# Shaping a nanobody against a bacterial glycogen-binding domain

The starting design is a 125-residue nanobody that sits against its target mainly through two loops, CDR2 and CDR3. The target is a bacterial AMP-activated protein kinase glycogen-binding domain-containing protein, possibly just one domain of it.

Target sequence: MKKSDSNKKKSVEFRLQAEPGKNIFVAGTFNNWNPIKMKQTDKGGGLYTITFHLPPGSHEYKFVVDDDWQIDSKNPETVQNAFGSMNSIVTL

Starting nanobody: QVQLVESGGGSVQAGGSLRLSCAASGYTSSIRIMGWFRQAPGKEREGVAALNTRTGITYYADSVKGRFTVSLDNAKNTVYLQMNSLKPEDTALYYCAAARSPGGNPRLENSYNYWGQGTQVTVSA

Folding the sequences together gives this model.
């Protein structure tokens, strides 16, 4: 990794397809696991998104769908936490 | 909003036992992890034990394994820390903490959303 790239935050868009009208959030290491609501962006088609500017490195997260905490099914990278549950991980 | 109130601290001689309690109130159905931290004078606060409220799986710091037991009474929304075979090194202010997320690292302070005020444990030689 080049030095300039390793020091710069990168734009990361999280995406989730779910039924329209659900309460959809993302939480992770980048927001101290405090859920932040995702915006429905496809005029009722059920696509929810949110964008963060995150520093280089690994970032763990989960989606919350109507109080159900789940991994990102579209991201094959996961890591196990100390209680044996899986988190999604994105590396920048 | 969740409130956490610890109790059960006190003074004991080395080799003794204490049981700490942490009563949770408010929106307690959101709590997925309950844990205990401690801070000795002049030291950083460290994780001691934690419990996943849905699965019952526990975590213990190496320094307390075999001596401390964390447990949960769901009906009372109360987590306990049974501390046996206490040592002077266990002297600290003990804090209860709770997290809404099952995904965080139960050993790390930044994974927890709610904190109690602490209860003092003093173990004399």
């Amino acid at each position: 990794m080049k030095k300039s790239d390793s020091n710069k935050k990168k734009s990361v868009e999280f995406r989730l397809q779910a039924e329209p009208g659900k309460n959809i959030f993302v939480a992770g290491t980048f927001n101290n696991w405090n859920p932040i609501k995702m915006k429905q962006t496809d005029k009722g088609g059920g696509l929810y998104t949110i964008t963060f500017h995150l520093p280089p490195g690994s970032h763990e997260y989960k989606f919350v769908v109507d109080d159900d905490w789940q991994i990102d099914s579209k991201n094959p990278e996961t890591v196990q936490n100390a209680f044996g549950s899986m988190n999604s991980i994105v590396t920048l | 909003q969740v409130q956490l109130v610890e109790s059960g601290g006190g003074s004991v001689q080395a080799g003794g036992s204490l049981r700490l309690s942490c009563a949770a109130s408010g929106y307690t159905s959101s709590i997925r992890i309950m844990g205990w931290f401690r801070q000795a004078p002049g030291k950083e606060r460290e994780g001691v034990a934690a419990l996943n409220t849905r699965t019952g799986i526990t975590y213990y710091a190496d320094s307390v394994k075999g001596r401390f037991t964390v447990s949960l009474d769901n009906a009372k929304n109360t987590v306990y820390l049974q501390m046996n075979s206490l040592k002077p090194e266990d002297t600290a202010l003990y804090y209860c903490a709770a997290a809404r997320s099952p995904g965080g690292n139960p050993r790390l302070e930044n994974s927890y959303n709610y904190w109690g005020q602490g209860t003092q444990v003093t173990v004399s030689a």

Numbering runs sequentially along each chain, with no antibody scheme. The nanobody's Ile33 (CDR1) and Ala50, Asn52, Ile57 and Tyr59 (CDR2) gather around the target's Phe83. CDR3 lies across the target's Trp33, Lys62, Trp69, Ala82 and Phe83, and hydrogen-bonds to Asn34, Asn81 and Asn87.

Every structure and binding outcome here is computed, and none is measured. Each mutant is built on, and compared with, the best design so far, called the working design.

## 1. Position 58

Does swapping threonine 58 to tyrosine undermine the working design? This CDR2 threonine only grazes the target's Phe83.

Result: Yes, predicted binding falls. The mutant cannot be placed reliably on the target, and the threonine's faint contact does not explain why.

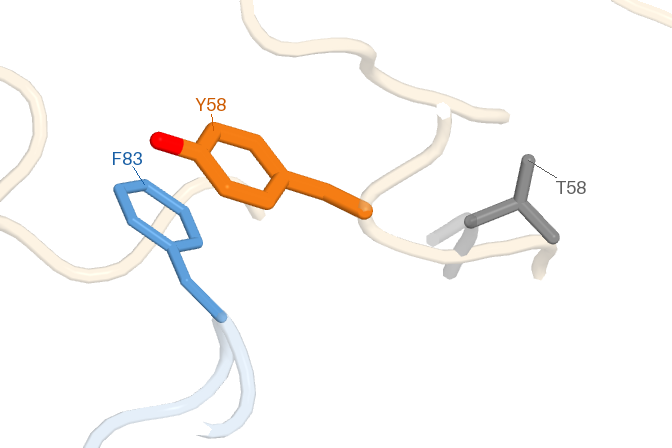
Threonine 58 to tyrosine near the target's Phe83, with the old side chain gray, the new one orange and target residues blue. Throughout, dashed lines are the polar contacts of just the one model drawn; the description keeps to bonds found in a majority of the models.

## 2. Positions 106 and 110

What is the net effect of proline 106 to lysine plus asparagine 110 to glutamine? In CDR3, the proline rests on the target's Ala82 and Phe83, while the asparagine brushes Asn32.

Result: A net loss in predicted binding. No dependable pose emerges. A flexible, charged lysine may suit that nonpolar patch poorly, though either swap could be responsible.

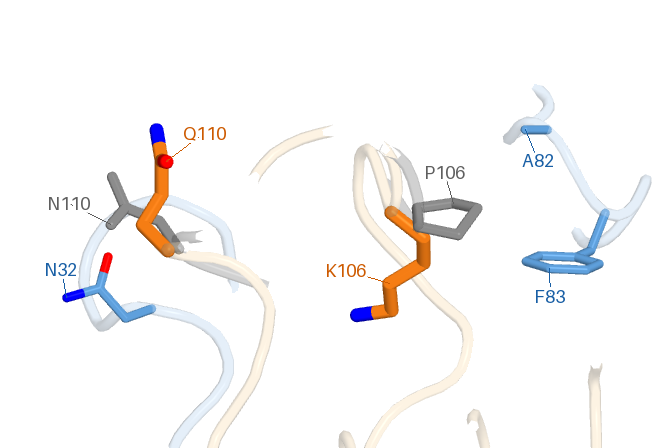
Proline 106 to lysine and asparagine 110 to glutamine, overlaid on the earlier pose, with the target's Asn32, Ala82 and Phe83.

## 3. Positions 100 and 106

Is arginine 100 to leucine with proline 106 to phenylalanine worth pursuing? This CDR3 arginine hydrogen-bonds to the target's Asn34, and the proline meets Ala82 and Phe83.

Result: No, it is predicted to bind worse. Its placement is uncertain. Leucine cannot make that side-chain bond, and phenylalanine lacks proline's backbone constraint, so both are suspects.

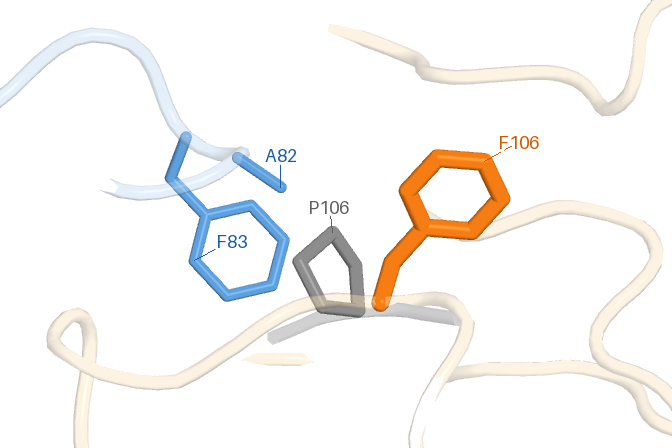
Proline 106 to phenylalanine beside the target's Ala82 and Phe83.

## 4. Position 101

Would serine 101 to alanine strengthen the grip? This CDR3 serine lies against the target's Trp33 and Trp69.

Result: Yes, modelled binding strengthens, and this becomes the working design. Alanine keeps both tryptophan contacts, although the nanobody's Arg100 loses its bond to Asn34. Burying a hydroxyl without a partner is costly, so a plain methyl probably suits these rings better.

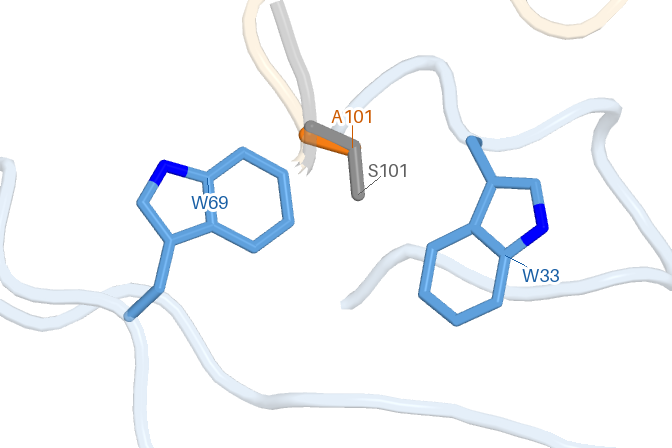
Serine 101 to alanine with the target's Trp33 and Trp69.

## 5. Positions 32 and 52

With arginine 32 to lysine and asparagine 52 to tyrosine, does the nanobody hold on differently? The CDR1 arginine skims the target's Trp69, and the asparagine touches Phe83.

Result: Yes, its predicted hold is far weaker. The model finds no convincing arrangement. Tyrosine may crowd Phe83, but the swaps cannot be separated.

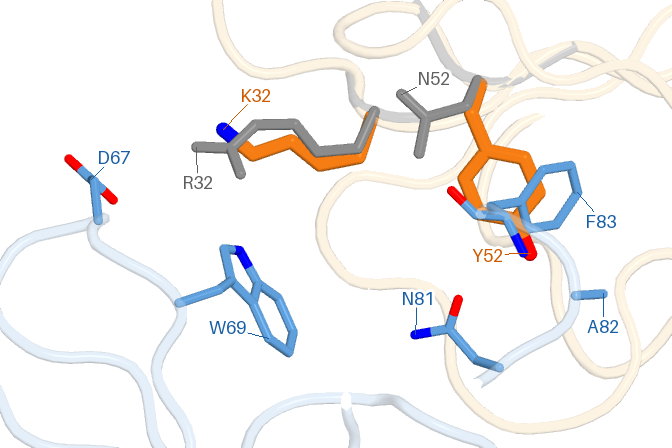
Arginine 32 to lysine and asparagine 52 to tyrosine, overlaid on the earlier pose, near the target's Trp69 and Phe83.

## 6. Positions 57 and 113

Do isoleucine 57 to leucine and asparagine 113 to arginine undermine the working design? The isoleucine contacts the target's Phe83, and the CDR3 asparagine hydrogen-bonds to Asn34.

Result: Yes, computed binding drops sharply. The pose becomes unreliable. Arginine may be too long and flexible here, or leucine's different branching may fit badly.

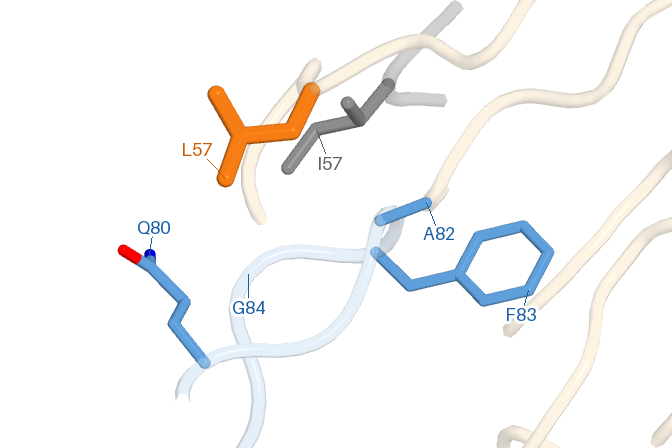
Isoleucine 57 to leucine near the target's Ala82, Phe83 and Gly84.

## 7. Positions 52 and 113

What is the net effect of asparagine 52 to aspartate plus asparagine 113 to histidine? The first touches the target's Phe83, and the second bonds to Asn34.

Result: A net gain in predicted binding, so both swaps carry forward. Asp52 stays against Phe83. His113 keeps the Asn34 bond, adds one to the backbone of Asn32 and leans on Trp33. A flat, polar ring plausibly suits this mixed surface, though the credit belongs to the pair.

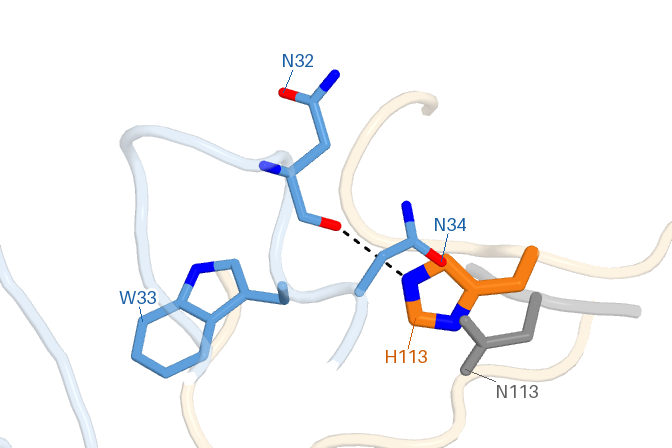
Asparagine 113 to histidine with the target's Asn32, Trp33 and Asn34.

## 8. Positions 51 and 110

Is leucine 51 to tyrosine with asparagine 110 to serine worth pursuing? The CDR2 leucine hardly reaches the target's Phe83, while the asparagine now nestles against Asn32 and hydrogen-bonds to it.

Result: No, it is expected to bind much worse. Tyr51 makes no consistent target contact, and the shorter Ser110 only brushes Asn32. The lost bond may matter, or tyrosine may disturb the nanobody's own packing.

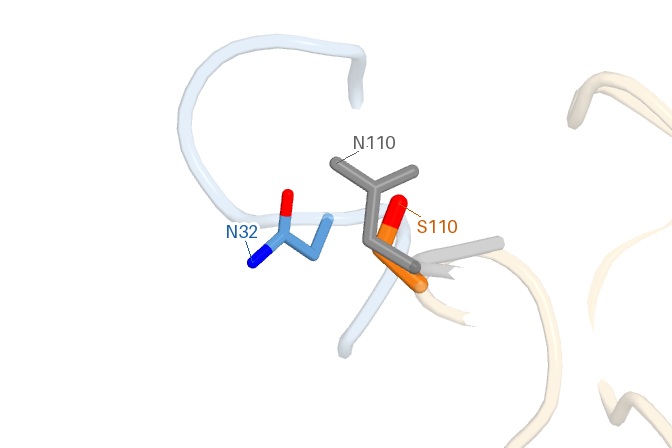
Asparagine 110 to serine beside the target's Asn32.

## 9. Positions 57 and 111

Would isoleucine 57 to tyrosine and serine 111 to aspartate strengthen the grip? The isoleucine sits against the target's Phe83, and the CDR3 serine grazes Trp33.

Result: Yes, predicted binding strengthens greatly, giving a new working design. Tyr57 spans Phe83 and Gly84, and Asp111 settles against Trp33. Glycine leaves backbone exposed for a flat ring to cover, which may help. The gain comes even though the nanobody's Asp52 eases off Phe83 and its Asn110 lets go of Asn32.

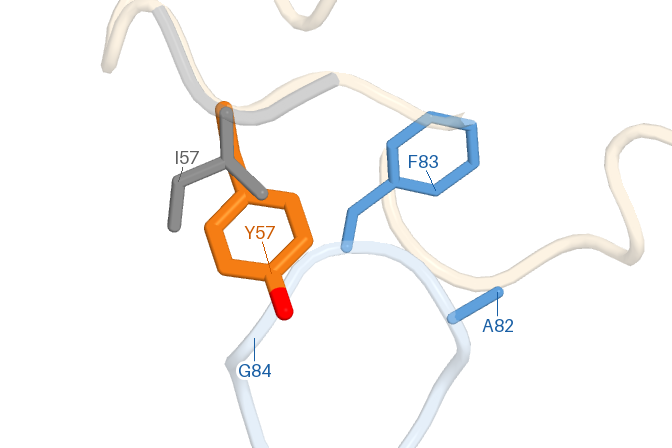
Isoleucine 57 to tyrosine with the target's Ala82, Phe83 and Gly84.

## 10. Positions 32 and 100

With arginine 32 to lysine and arginine 100 to glycine, does the hold change? The nanobody's Arg32 skims the target's Trp69, while Arg100 again bonds to Asn34 and also rests on Pro35.

Result: Yes, the modelled hold is far weaker. No trustworthy pose is found. Glycine removes a contacting side chain and may loosen CDR3, but Lys32 also appears in mutant 5 and could contribute.

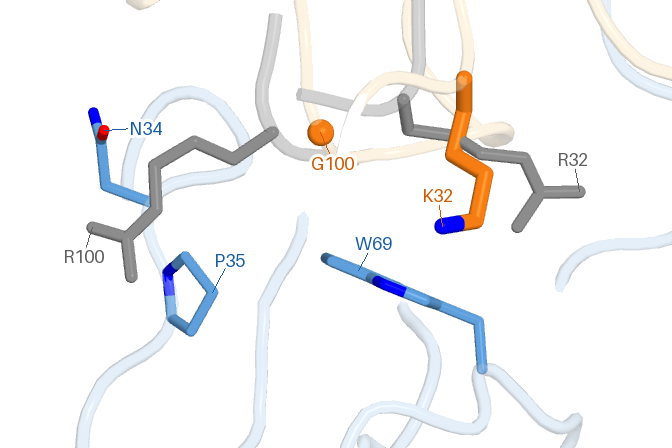
Arginine 100 to glycine and arginine 32 to lysine, with the target's Asn34, Pro35 and Trp69.

## 11. Positions 59 and 100

Do tyrosine 59 to tryptophan and arginine 100 to isoleucine undermine the working design? The tyrosine now just brushes the target's Phe83, and the arginine engages Asn34 and Pro35.

Result: No, predicted binding keeps pace, and the working design stays. Trp59 lightly touches Ala82 and Phe83. Ile100 retains Pro35 without the Asn34 bond, suggesting that bond is dispensable, unless tryptophan compensates.

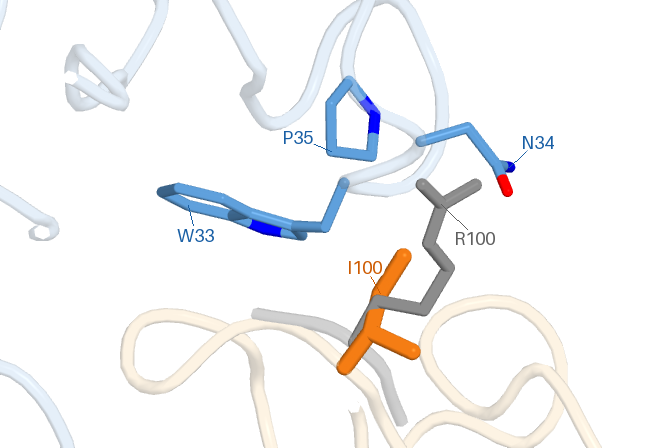
Arginine 100 to isoleucine with the target's Trp33, Asn34 and Pro35.

## 12. Position 106

What is the net effect of proline 106 to tryptophan? The proline lies against the target's Ala82 and Phe83.

Result: A large net loss in predicted binding. Trp106 keeps only Phe83. The nanobody's Tyr59 gains Phe83 and its Asn105 gains Ala82, but Ala50 loses Phe83 and Tyr57 loses both Phe83 and Gly84. The bulky ring seems to displace its neighbors, and every replacement tried here gives up proline's compact rigidity.

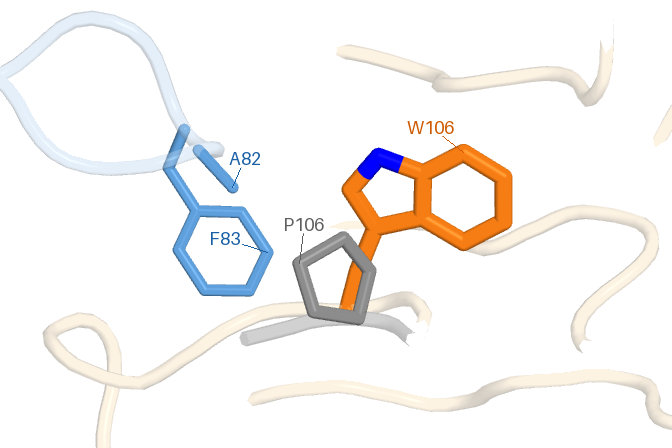
Proline 106 to tryptophan beside the target's Ala82 and Phe83.

## 13. Position 52

Is returning aspartate 52 to asparagine worth pursuing? The aspartate now makes only glancing contact with the target's Phe83.

Result: No, computed binding is worse. Asn52 sits closer to Phe83, while the nanobody's Arg100 loses its Asn34 bond. This isolates a benefit from aspartate in this design, though the contacts do not clearly explain it.

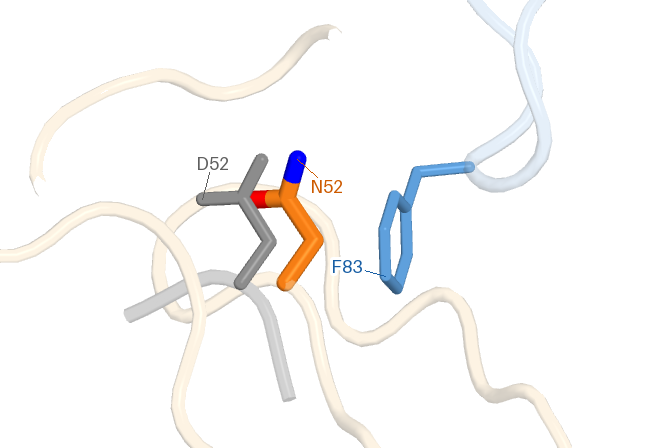
Aspartate 52 to asparagine near the target's Phe83.

## 14. Positions 52 and 57

Would aspartate 52 to asparagine with tyrosine 57 to isoleucine strengthen the grip? The aspartate grazes the target's Phe83, and the tyrosine covers Phe83 and Gly84.

Result: No, the predicted grip weakens. Both restored residues touch Phe83, but the Gly84 contact disappears. Asn52 alone already costs something, so tyrosine's own contribution remains unresolved.

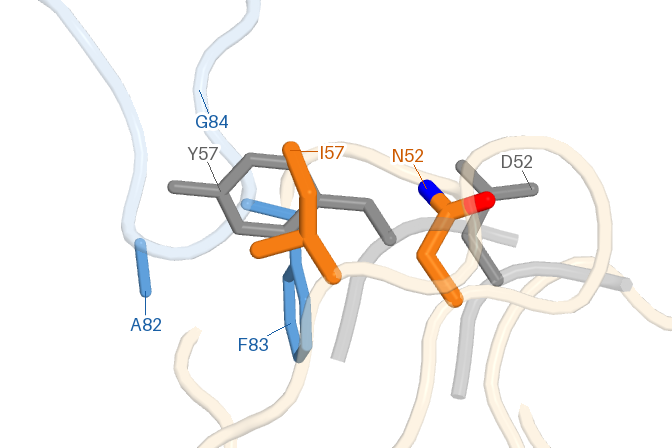
Tyrosine 57 to isoleucine and aspartate 52 to asparagine, with the target's Ala82, Phe83 and Gly84.

## 15. Position 58

With threonine 58 to proline, does the nanobody hold on differently? The threonine now has no consistent contact with the target.

Result: Not really; the predicted hold is about the same, and the swap is not kept. Pro58 just reaches the target's Ala82. The nanobody's Asp52 and Tyr59 close on Phe83 while Arg100 loses its Asn34 bond, changes that may cancel out.

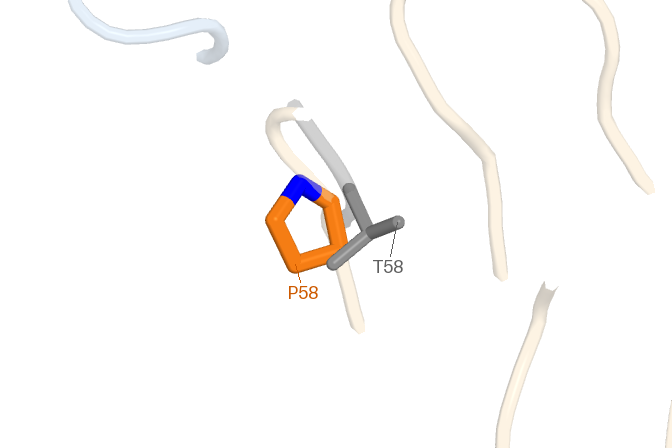
Threonine 58 to proline, with no target residue near enough to draw.

## 16. Position 33

Does isoleucine 33 to leucine undermine the working design? This CDR1 isoleucine presses against the target's Phe83.

Result: Yes, predicted binding falls steeply. Leucine still meets Phe83, though the nanobody's Arg100 loses Pro35. That modest change hardly explains the drop. The two side chains are isomers, so the position of the branch probably matters.

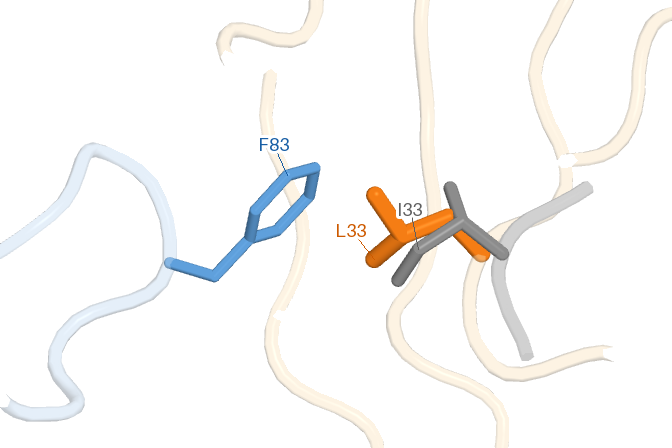
Isoleucine 33 to leucine against the target's Phe83.

## 17. Position 102

What is the net effect of proline 102 to phenylalanine? This CDR3 proline tucks against the target's Lys62 and Trp69.

Result: A heavy net loss in modelled binding. The mutant has no well-defined pose. Phenylalanine is probably too large, and proline may also be setting the loop's shape.

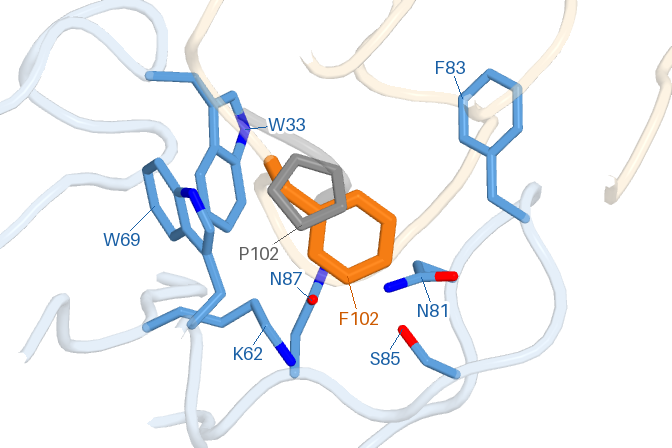
Proline 102 to phenylalanine, overlaid on the earlier pose, near the target's Trp33, Lys62 and Trp69.

## 18. Position 113

Is histidine 113 to tryptophan worth pursuing? The histidine bonds to the backbone of the target's Asn32 and now rests against Asn34.

Result: No, it is predicted to bind worse. Tryptophan preserves both interactions, but the nanobody's Asp111 loses Trp33. The larger ring may nudge that neighbor aside.

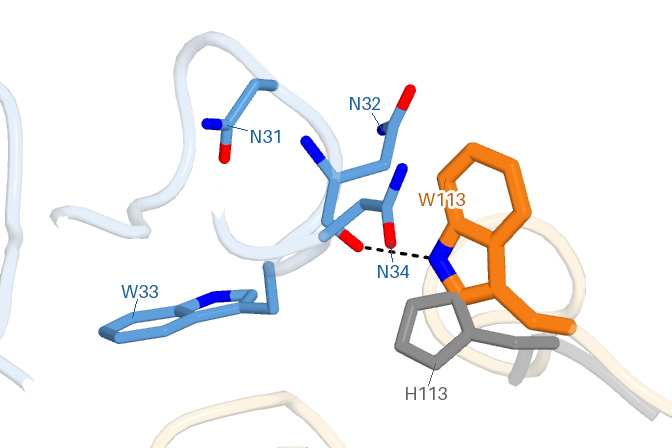
Histidine 113 to tryptophan with the target's Asn32, Trp33 and Asn34.

## 19. Positions 59 and 103

Would tyrosine 59 to leucine and glycine 103 to arginine strengthen the grip? The tyrosine brushes the target's Phe83, and the CDR3 glycine's backbone hydrogen-bonds to Asn87.

Result: No, the computed grip is much weaker. The mutant cannot be positioned with confidence. Arginine may not fit where the backbone approaches so closely, although leucine could share the blame.

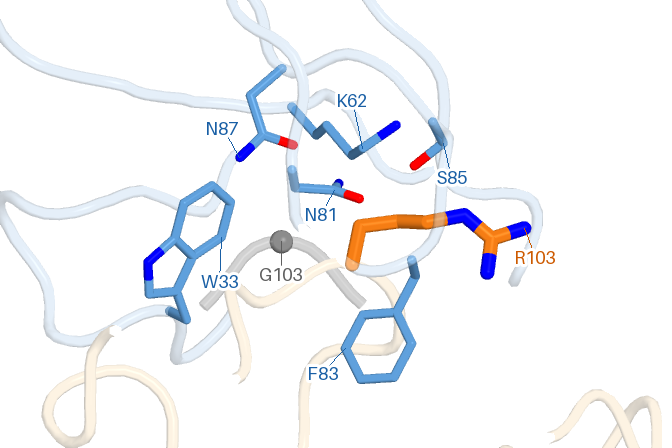
Glycine 103 to arginine near the target's Lys62, Asn81 and Asn87.

## What this target wants

The best design overall is mutant 9, with a confidently modelled interface and far better predicted binding than the start. It carries asparagine 52 to aspartate, isoleucine 57 to tyrosine, serine 101 to alanine, serine 111 to aspartate and asparagine 113 to histidine.

Final nanobody: QVQLVESGGGSVQAGGSLRLSCAASGYTSSIRIMGWFRQAPGKEREGVAALDTRTGYTYYADSVKGRFTVSLDNAKNTVYLQMNSLKPEDTALYYCAAARAPGGNPRLENDYHYWGQGTQVTVSA

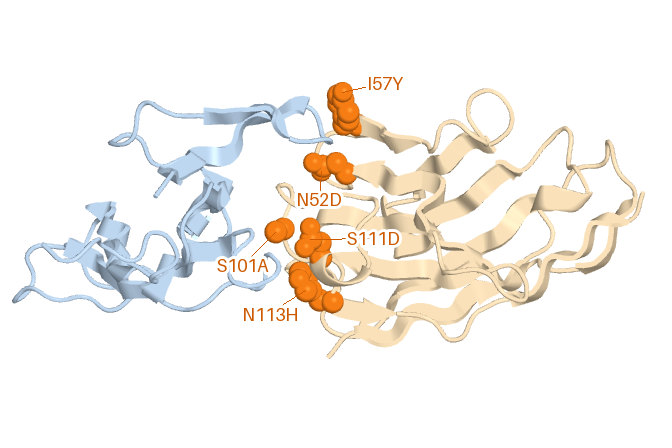
The final complex, with the target pale blue, the nanobody pale orange and changed side chains as orange spheres.

Around the target's Phe83, the predictions favor a fitted, largely nonpolar pocket made of the nanobody's Ile33, Ala50, Tyr57 and Pro106. At its edge, they prefer aspartate to asparagine at position 52.

Across the target's Trp33, Lys62, Trp69 and Asn87, they favor compact CDR3 residues: Ala101, Pro102 and Gly103. Along the target's loop from Asn32 to Pro35, the best design offers a medium-sized polar ring at 113, aspartate at 111 and a side chain at 100 that reaches Pro35. Tyr57 and Asp111 are supported only as a pair.

The predictions argue against bulky rings in place of the nanobody's Pro102 or Pro106, enlarging His113 to tryptophan, and treating leucine as a stand-in for Ile33.